Substitutions in a nanobody designed against PqqD

The target was PqqD, a coenzyme PQQ biosynthesis protein from the Terrabacteria group. Its binding site spanned β-strands, adjoining loops and helices, and mixed hydrophobic with charged side chains. All structures and outcomes described here were computed predictions, not experimental measurements.

Target sequence: MGINFAMRVSVPEDVLIRELDGESVILNLKSERYFGLDEVGTRMWEVLSTSETIADAYQTLLSEYDVVPEQLQSDLDNLLEQLIQNGLINVSN

Starting nanobody sequence: QVQLVESGGGLVQAGGSLRLSCAASERISDSYLMGWFRQAPGKEREFVAAIFWSDGSTDYADSVKGRFTISRDNNKNTISLQMNSLKPEDTAVYYCAAFRLDFNGGFGKLDAHWGQGTQVTVSS

Predicted structure:
């Protein structure tokens, strides 16, 4: 079962993200694990973190990229799964 | 392996100033983010300040903005943290950290290096 796009995202208190030349470093200060996002991943995260729901973020990203909708959905699902698994975002109803 | 050594900690009166330094054992490449973190007794380690080695751009925790300044010296492979207007709440062990930004596409785990820490104590 994939992630329900009607859900909201939030960034945990101890997660720090900083951008370098369009890419990002994400620091999970509690787990002391550190991650990077490339240019596209950085934009996806930014839109996710500033949108009310994942569905809203999806629509925004669909308008920004020349991509087949199903491919964007898959890419967004994959990124969200990685972020959740590593404690970098939370999802909620 | 990069080794980081902090110095400059000590005891200071509230309102005073200290300057911390962190020396790296090897040349730091443009693909590093370096910074300062701190940990007070019984609390989680928290971000203080960071500097991107490539262009010198900086970022600060809200609690220290306007009081602390991070800087770098490429010739000496060091970063510094100038701490002004110190408060008792700034009391902590301060750690230097270096994060290698050598990720290749998408999402990836980063390597991090930490110093041993230097104590800063601000008396009221």

Residues were numbered sequentially along each chain, not by an antibody scheme, and every substitution was in the binder. Initially, the binder's CDR3 loop lay along target Tyr34 to Asp38, with CDR1, CDR2 and framework residues making further contacts.

(1) The variant p.Leu33Trp/p.Asp59Glu altered a CDR1 leucine resting on target Val25 and a CDR2 aspartate grazing target Arg18. The predicted verdict was detrimental. No reliable pose emerged, so contacts could not explain the loss or assign it to either substitution.

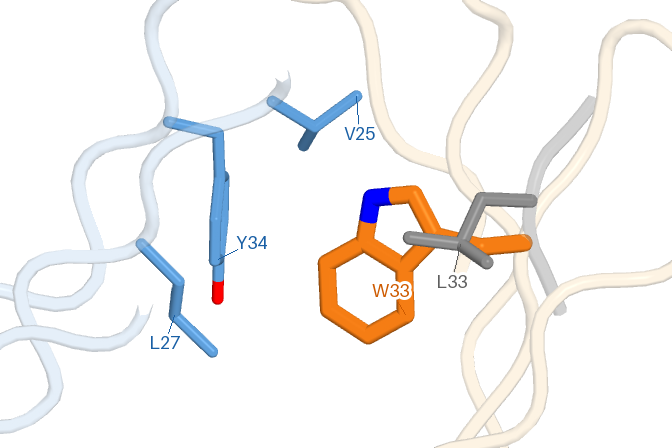
The p.Leu33Trp site with target Val25, Leu27 and Tyr34, showing the old side chain in gray, the new in orange and target residues in blue. Each close-up shows one of several predicted models, with close polar atoms joined by dashes; a bond that most other predictions lack is treated as absent in the text.

(2) In CDR3, p.Leu110Val shortened a leucine that touched target Val25, Tyr34, Phe35 and Gly36 and shared a backbone hydrogen bond with Tyr34. Compared with the running best, it was predicted to roughly preserve affinity, and the starting design was retained. Valine lay against target Leu27, Glu32, Arg33 and Tyr34 without that bond, so new packing may have offset what was lost.

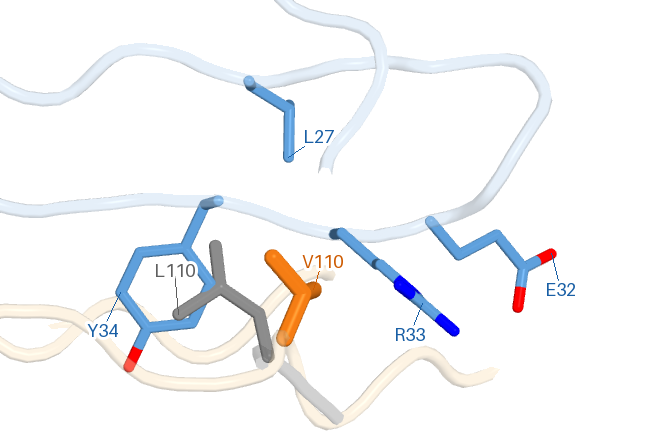
The p.Leu110Val site with target Leu27, Glu32, Arg33 and Tyr34, the old binder overlaid on the new pose.

(3) Also in CDR3, p.Gly106Asn/p.Lys109Glu replaced a glycine whose backbone hydrogen-bonded to target Asp38 and a lysine lying on target Phe35. This sequence was predicted to bind more tightly and became the running best. Asn106 kept the bond between backbones, made another hydrogen bond to target Asp38 and packed against it and Val40. Glu109 retained target Phe35 and formed a salt bridge with Arg33, while binder Phe103 left target Glu23. The added packing, the complementary charge or both could have helped.

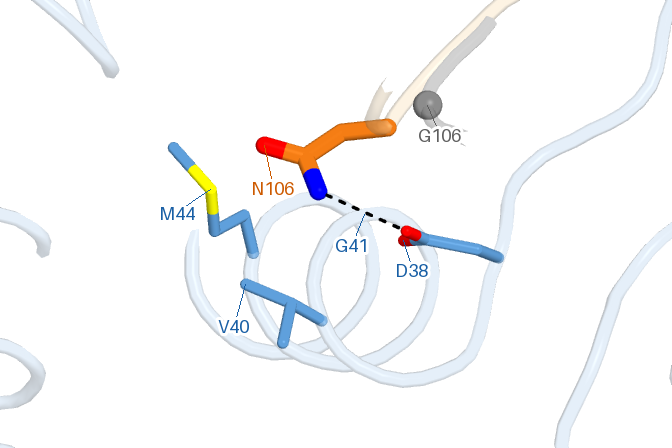
The p.Gly106Asn site with target Asp38, Val40, Gly41 and Met44.

(4) The CDR3 variant p.Phe99Ile/p.Phe107Tyr changed one ring on target Tyr34 and another among target Phe35, Leu37, Leu79, Gln82, Leu83 and Leu88. In summary, it was a predicted setback. Ile99 still touched target Tyr34, but Tyr107 exchanged target Leu83 and Leu88 for Asn78. A hydroxyl may have suited this largely hydrophobic pocket poorly, although neither substitution was isolated.

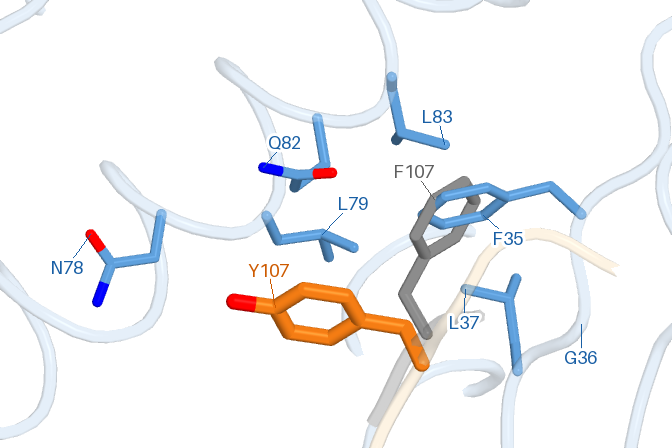
The p.Phe107Tyr site with target Phe35, Leu37, Asn78, Leu79, Gln82 and Leu83.

(5) In CDR2, p.Asp55Ser removed a negative charge close to target Asp21. With it, predicted affinity stayed about where it was, and the substitution was not adopted. Serine hydrogen-bonded to target Asp21, but replacing the like-charge pair was apparently insufficient in this background.

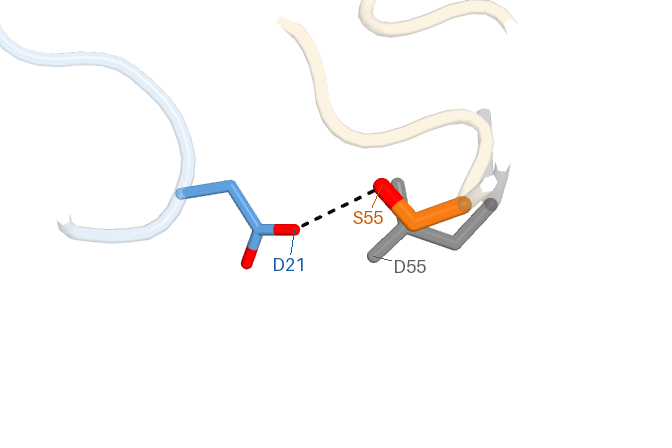
The p.Asp55Ser site with target Asp21, the old binder overlaid on the new pose.

(6) The variant p.Gly105Tyr/p.Gly108Asn replaced two CDR3 glycines, the first brushing target Asp38 and the second bonded backbone to backbone with target Gly36. The computed verdict was detrimental. Both contacts persisted, but binder Asn106 lost its packing on target Asp38, while binder Phe103 regained target Glu23. The added side chains may have strained the loop.

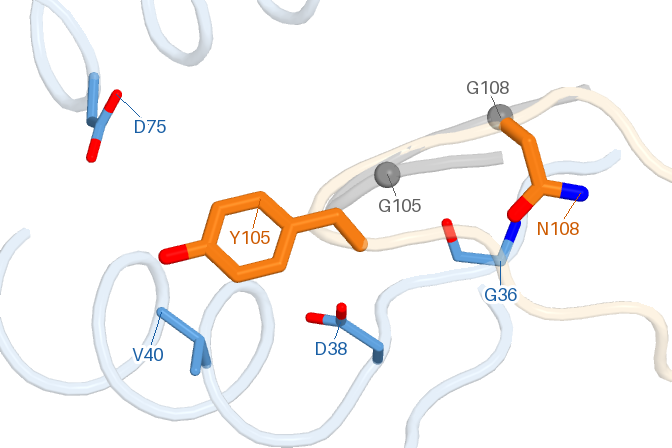
The p.Gly105Tyr/p.Gly108Asn sites with target Gly36, Asp38, Val40 and Asp75.

(7) In p.Leu33Met/p.Gly108Pro, the original leucine touched target Leu20 and Val25, and the glycine made the backbone bond to target Gly36. Compared with the running best, the pair was predicted to reduce affinity greatly. No dependable pose was obtained. Proline lacks an amide hydrogen and restricts the backbone, so it could have broken that pairing, although methionine may also have contributed.

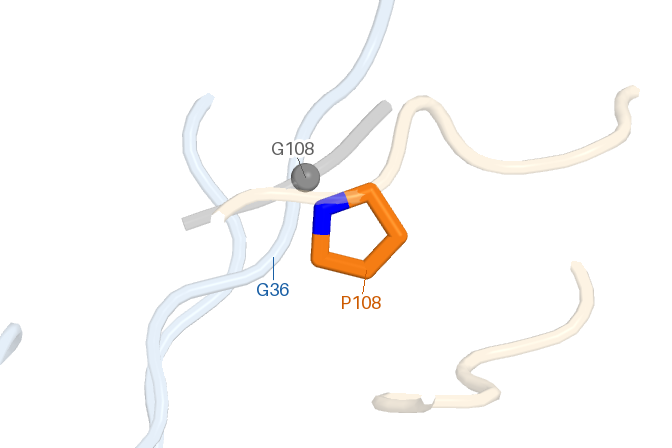
The p.Gly108Pro site with target Gly36.

(8) The substitution p.Asp59Thr replaced an aspartate that, in the running best, formed a salt bridge with target Arg18 and touched Leu20. The resulting sequence was modelled as binding more loosely. Threonine kept target Leu20 but lost the bridge, suggesting that the charge mattered.

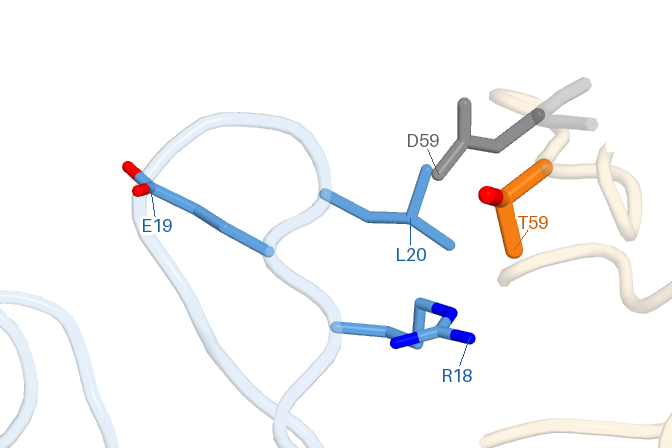
The p.Asp59Thr site with target Arg18, Glu19 and Leu20.

(9) The variant p.Glu109Ser removed the glutamate that paired with target Arg33 and rested on Phe35. The prediction amounted to a setback. Serine still contacted target Phe35, leaving the missing salt bridge as the likely cause.

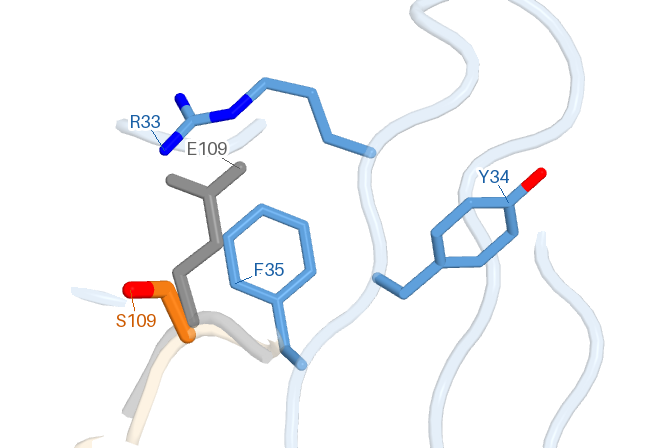
The p.Glu109Ser site with target Arg33, Tyr34 and Phe35.

(10) In p.Phe52Leu/p.Phe107Ile, aliphatic side chains replaced a CDR2 ring on target Leu20 and Asp21 and the CDR3 ring in the hydrophobic pocket. With this pair, predicted affinity rose, giving a new running best. Leu52 only grazed target Asp21, while Ile107 kept target Leu37, Leu79, Gln82 and Leu83 but lost Phe35 and Leu88. Binder Phe99, Asn106 and Ala112 gained contacts with target Leu27, Met44 and Tyr34, respectively. Reduced bulk at either position may have let the surrounding interface settle closer.

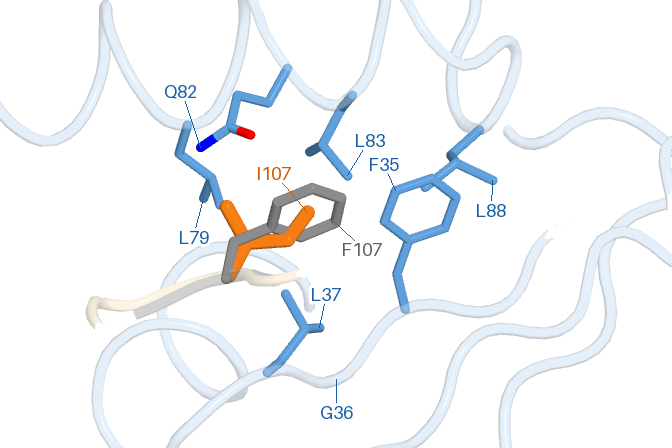
The p.Phe107Ile site with target Phe35, Leu37, Leu79, Gln82, Leu83 and Leu88.

(11) The CDR3 variant p.Phe103Tyr/p.Leu110Gln changed a ring covering target Gly36, Leu37 and Asp38, and the leucine against target Val25 and Tyr34 to Gly36. The predicted verdict was strongly detrimental. The binder could not be placed with confidence. Burying polar groups at either position may have been costly, but no contacts were available to support this.

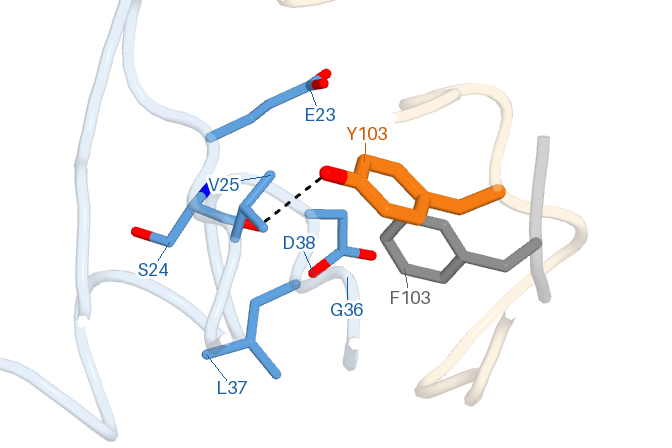
The p.Phe103Tyr site with target Glu23, Val25, Gly36, Leu37 and Asp38.

(12) The pair p.Asp59Val/p.Ile107Phe replaced the salt-bridge partner of target Arg18 and the isoleucine among target Leu37, Leu79, Gln82 and Leu83. Relative to the running best, it was predicted to reduce affinity sharply. Val59 touched target Arg18 and Leu20 without a charge pair. Phe107 recovered target Phe35 and Leu88, while binder Phe99 lost target Leu27. The missing bridge probably contributed, as with threonine, but the ring's share was unresolved.

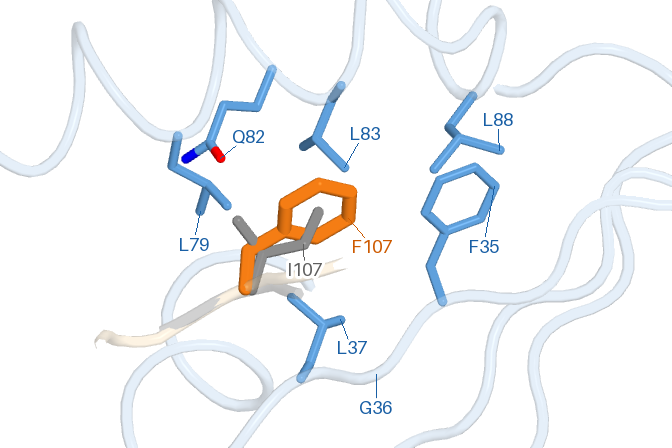
The p.Ile107Phe site with target Phe35, Leu37, Leu79, Gln82, Leu83 and Leu88.

(13) The variant p.Leu33Lys/p.Phe103Tyr altered the leucine on target Leu20 and Val25 and the ring over target Gly36 to Asp38. This sequence was predicted to bind far more loosely. The pose shifted, leaving Lys33 without a stable contact and Tyr103 touching only target Asp38, and binder Phe37 lost target Leu27. A charge facing a hydrophobic patch, the added hydroxyl or both may have displaced the binder.

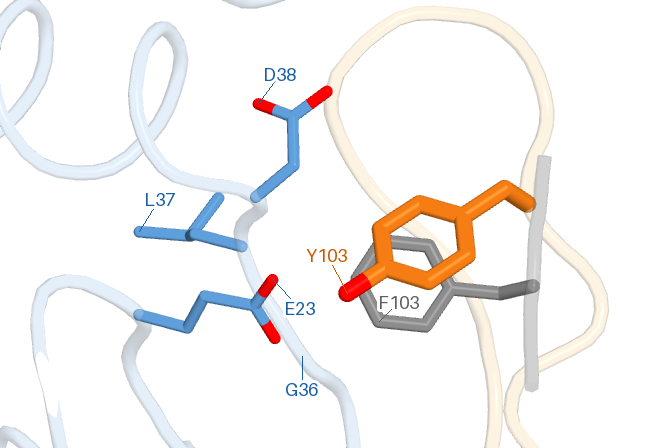
The p.Phe103Tyr site with target Glu23, Gly36, Leu37 and Asp38.

(14) The substitution p.Asp55Ser again removed the acid beside target Asp21, now in a binder carrying Leu52 and Ile107. In summary, it was a large predicted improvement and became the running best. Ser55 hydrogen-bonded to target Asp21 as before, but binder Ser57 now did so too, and binder Leu52 packed against the same residue. The smaller side chain at binder position 52 may have allowed CDR2 to close around the acid once repulsion was removed, which would account for the neutral result in variant 5.

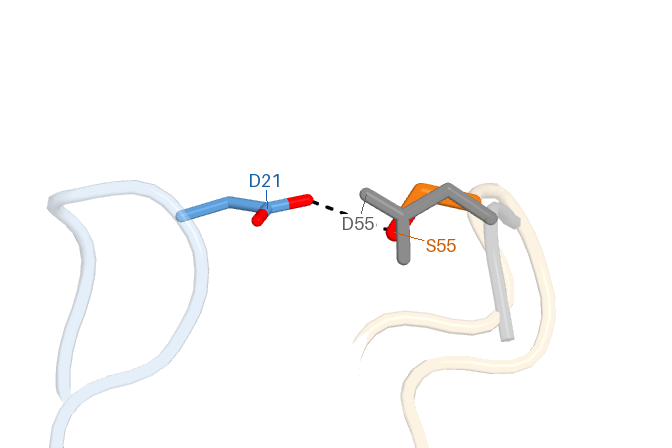
The p.Asp55Ser site with target Asp21.

(15) In CDR3, p.Leu101Glu/p.Gly105Arg replaced residues in marginal contact with target Val25 and Asp38, respectively. With this pair, computed affinity fell steeply. Glu101 sat near the like charge of target Glu23, Arg105 formed a salt bridge with target Asp75, and binder Asn106 lost its packing on target Asp38 and Met44. Repulsion or loop distortion probably outweighed the new bridge.

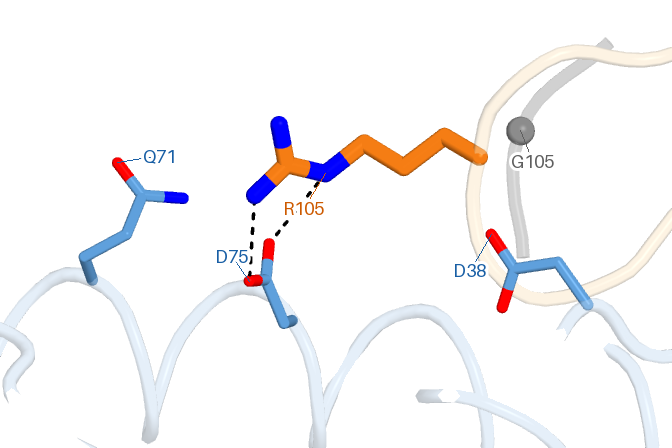
The p.Gly105Arg site with target Asp38, Gln71 and Asp75.

(16) The variant p.Asp59Lys/p.Asn106Thr changed the aspartate paired with target Arg18 and the asparagine that hydrogen-bonded to target Asp38 and touched Met44. The modelled verdict was severely detrimental. Lys59 bonded to the backbone of target Glu19 and kept Leu20, but the bridge to target Arg18 vanished, as did that residue's bond to the backbone of binder Tyr60. Thr106 touched target Asp38 and Val40 and kept the backbone bond, but lost the other hydrogen bond and target Met44. Losses at either position could have been responsible.

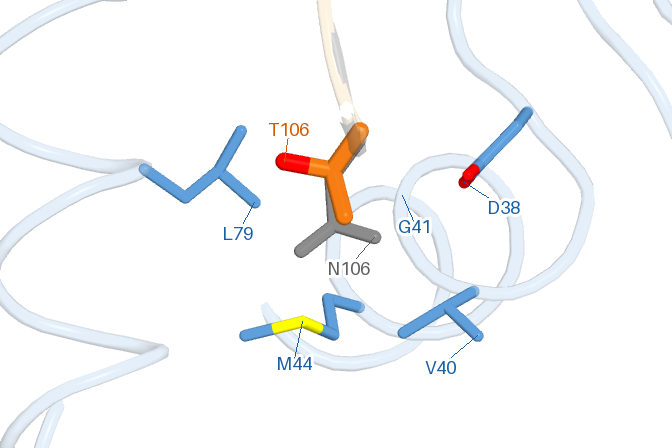
The p.Asn106Thr site with target Asp38, Val40, Gly41 and Met44.

(17) The pair p.Asn106Arg/p.Leu110Met replaced the asparagine at target Asp38 and Met44 and the leucine on target Val25 and Tyr34 to Gly36. Compared with the running best, it was predicted to reduce affinity. Both backbone bonds survived. Arg106 formed a salt bridge with target Asp38 and touched Val40 and Gly41 instead of Met44, while Met110 lost target Gly36. A poorer fit at either site may have outweighed the charge pair.

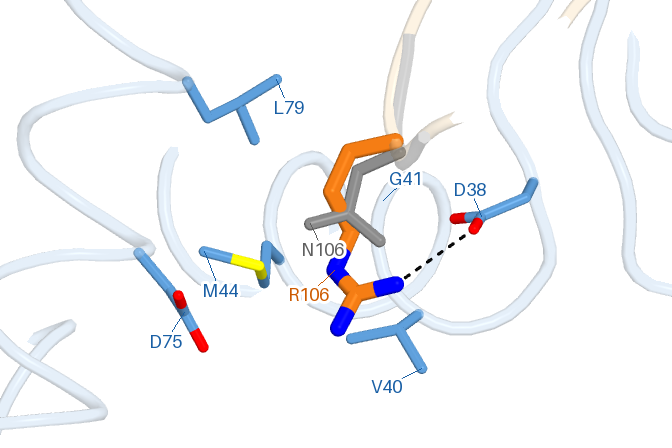
The p.Asn106Arg site with target Asp38, Val40, Gly41 and Met44.

The best design overall was variant 14, carrying p.Phe52Leu/p.Asp55Ser/p.Gly106Asn/p.Phe107Ile/p.Lys109Glu. It was predicted to bind far better than the starting nanobody, and its interface was modelled with confidence.

Final nanobody sequence: QVQLVESGGGLVQAGGSLRLSCAASERISDSYLMGWFRQAPGKEREFVAAILWSSGSTDYADSVKGRFTISRDNNKNTISLQMNSLKPEDTAVYYCAAFRLDFNGNIGELDAHWGQGTQVTVSS

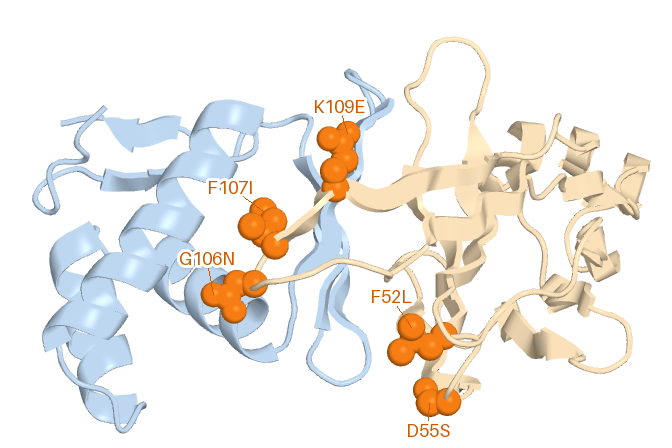
The final complex, with the target in pale blue, the binder in pale orange and side chains differing from the start as orange spheres.

The predictions favored a CDR3 whose backbone paired with target Asp38, Gly36 and Tyr34 through binder Asn106, Gly108 and Leu110, respectively. They favored nonpolar side chains around that pairing: binder Ile107 in the pocket by target Leu37, Leu79 and Leu83, binder Phe103 over target Gly36 to Asp38, and binder Leu33 and Leu110 on target Val25. Single substitutions supported acids at binder positions 59 and 109, opposite target Arg18 and Arg33. They also supported serine at binder position 55 facing target Asp21, though only with binder Leu52 and Ile107 present.

The predictions disfavored losing either salt bridge. Paired substitutions, which were less conclusive, argued against replacing binder Leu33, Gly105 or Gly108, adding ring hydroxyls at binder positions 103 or 107, and placing an acid beside target Glu23.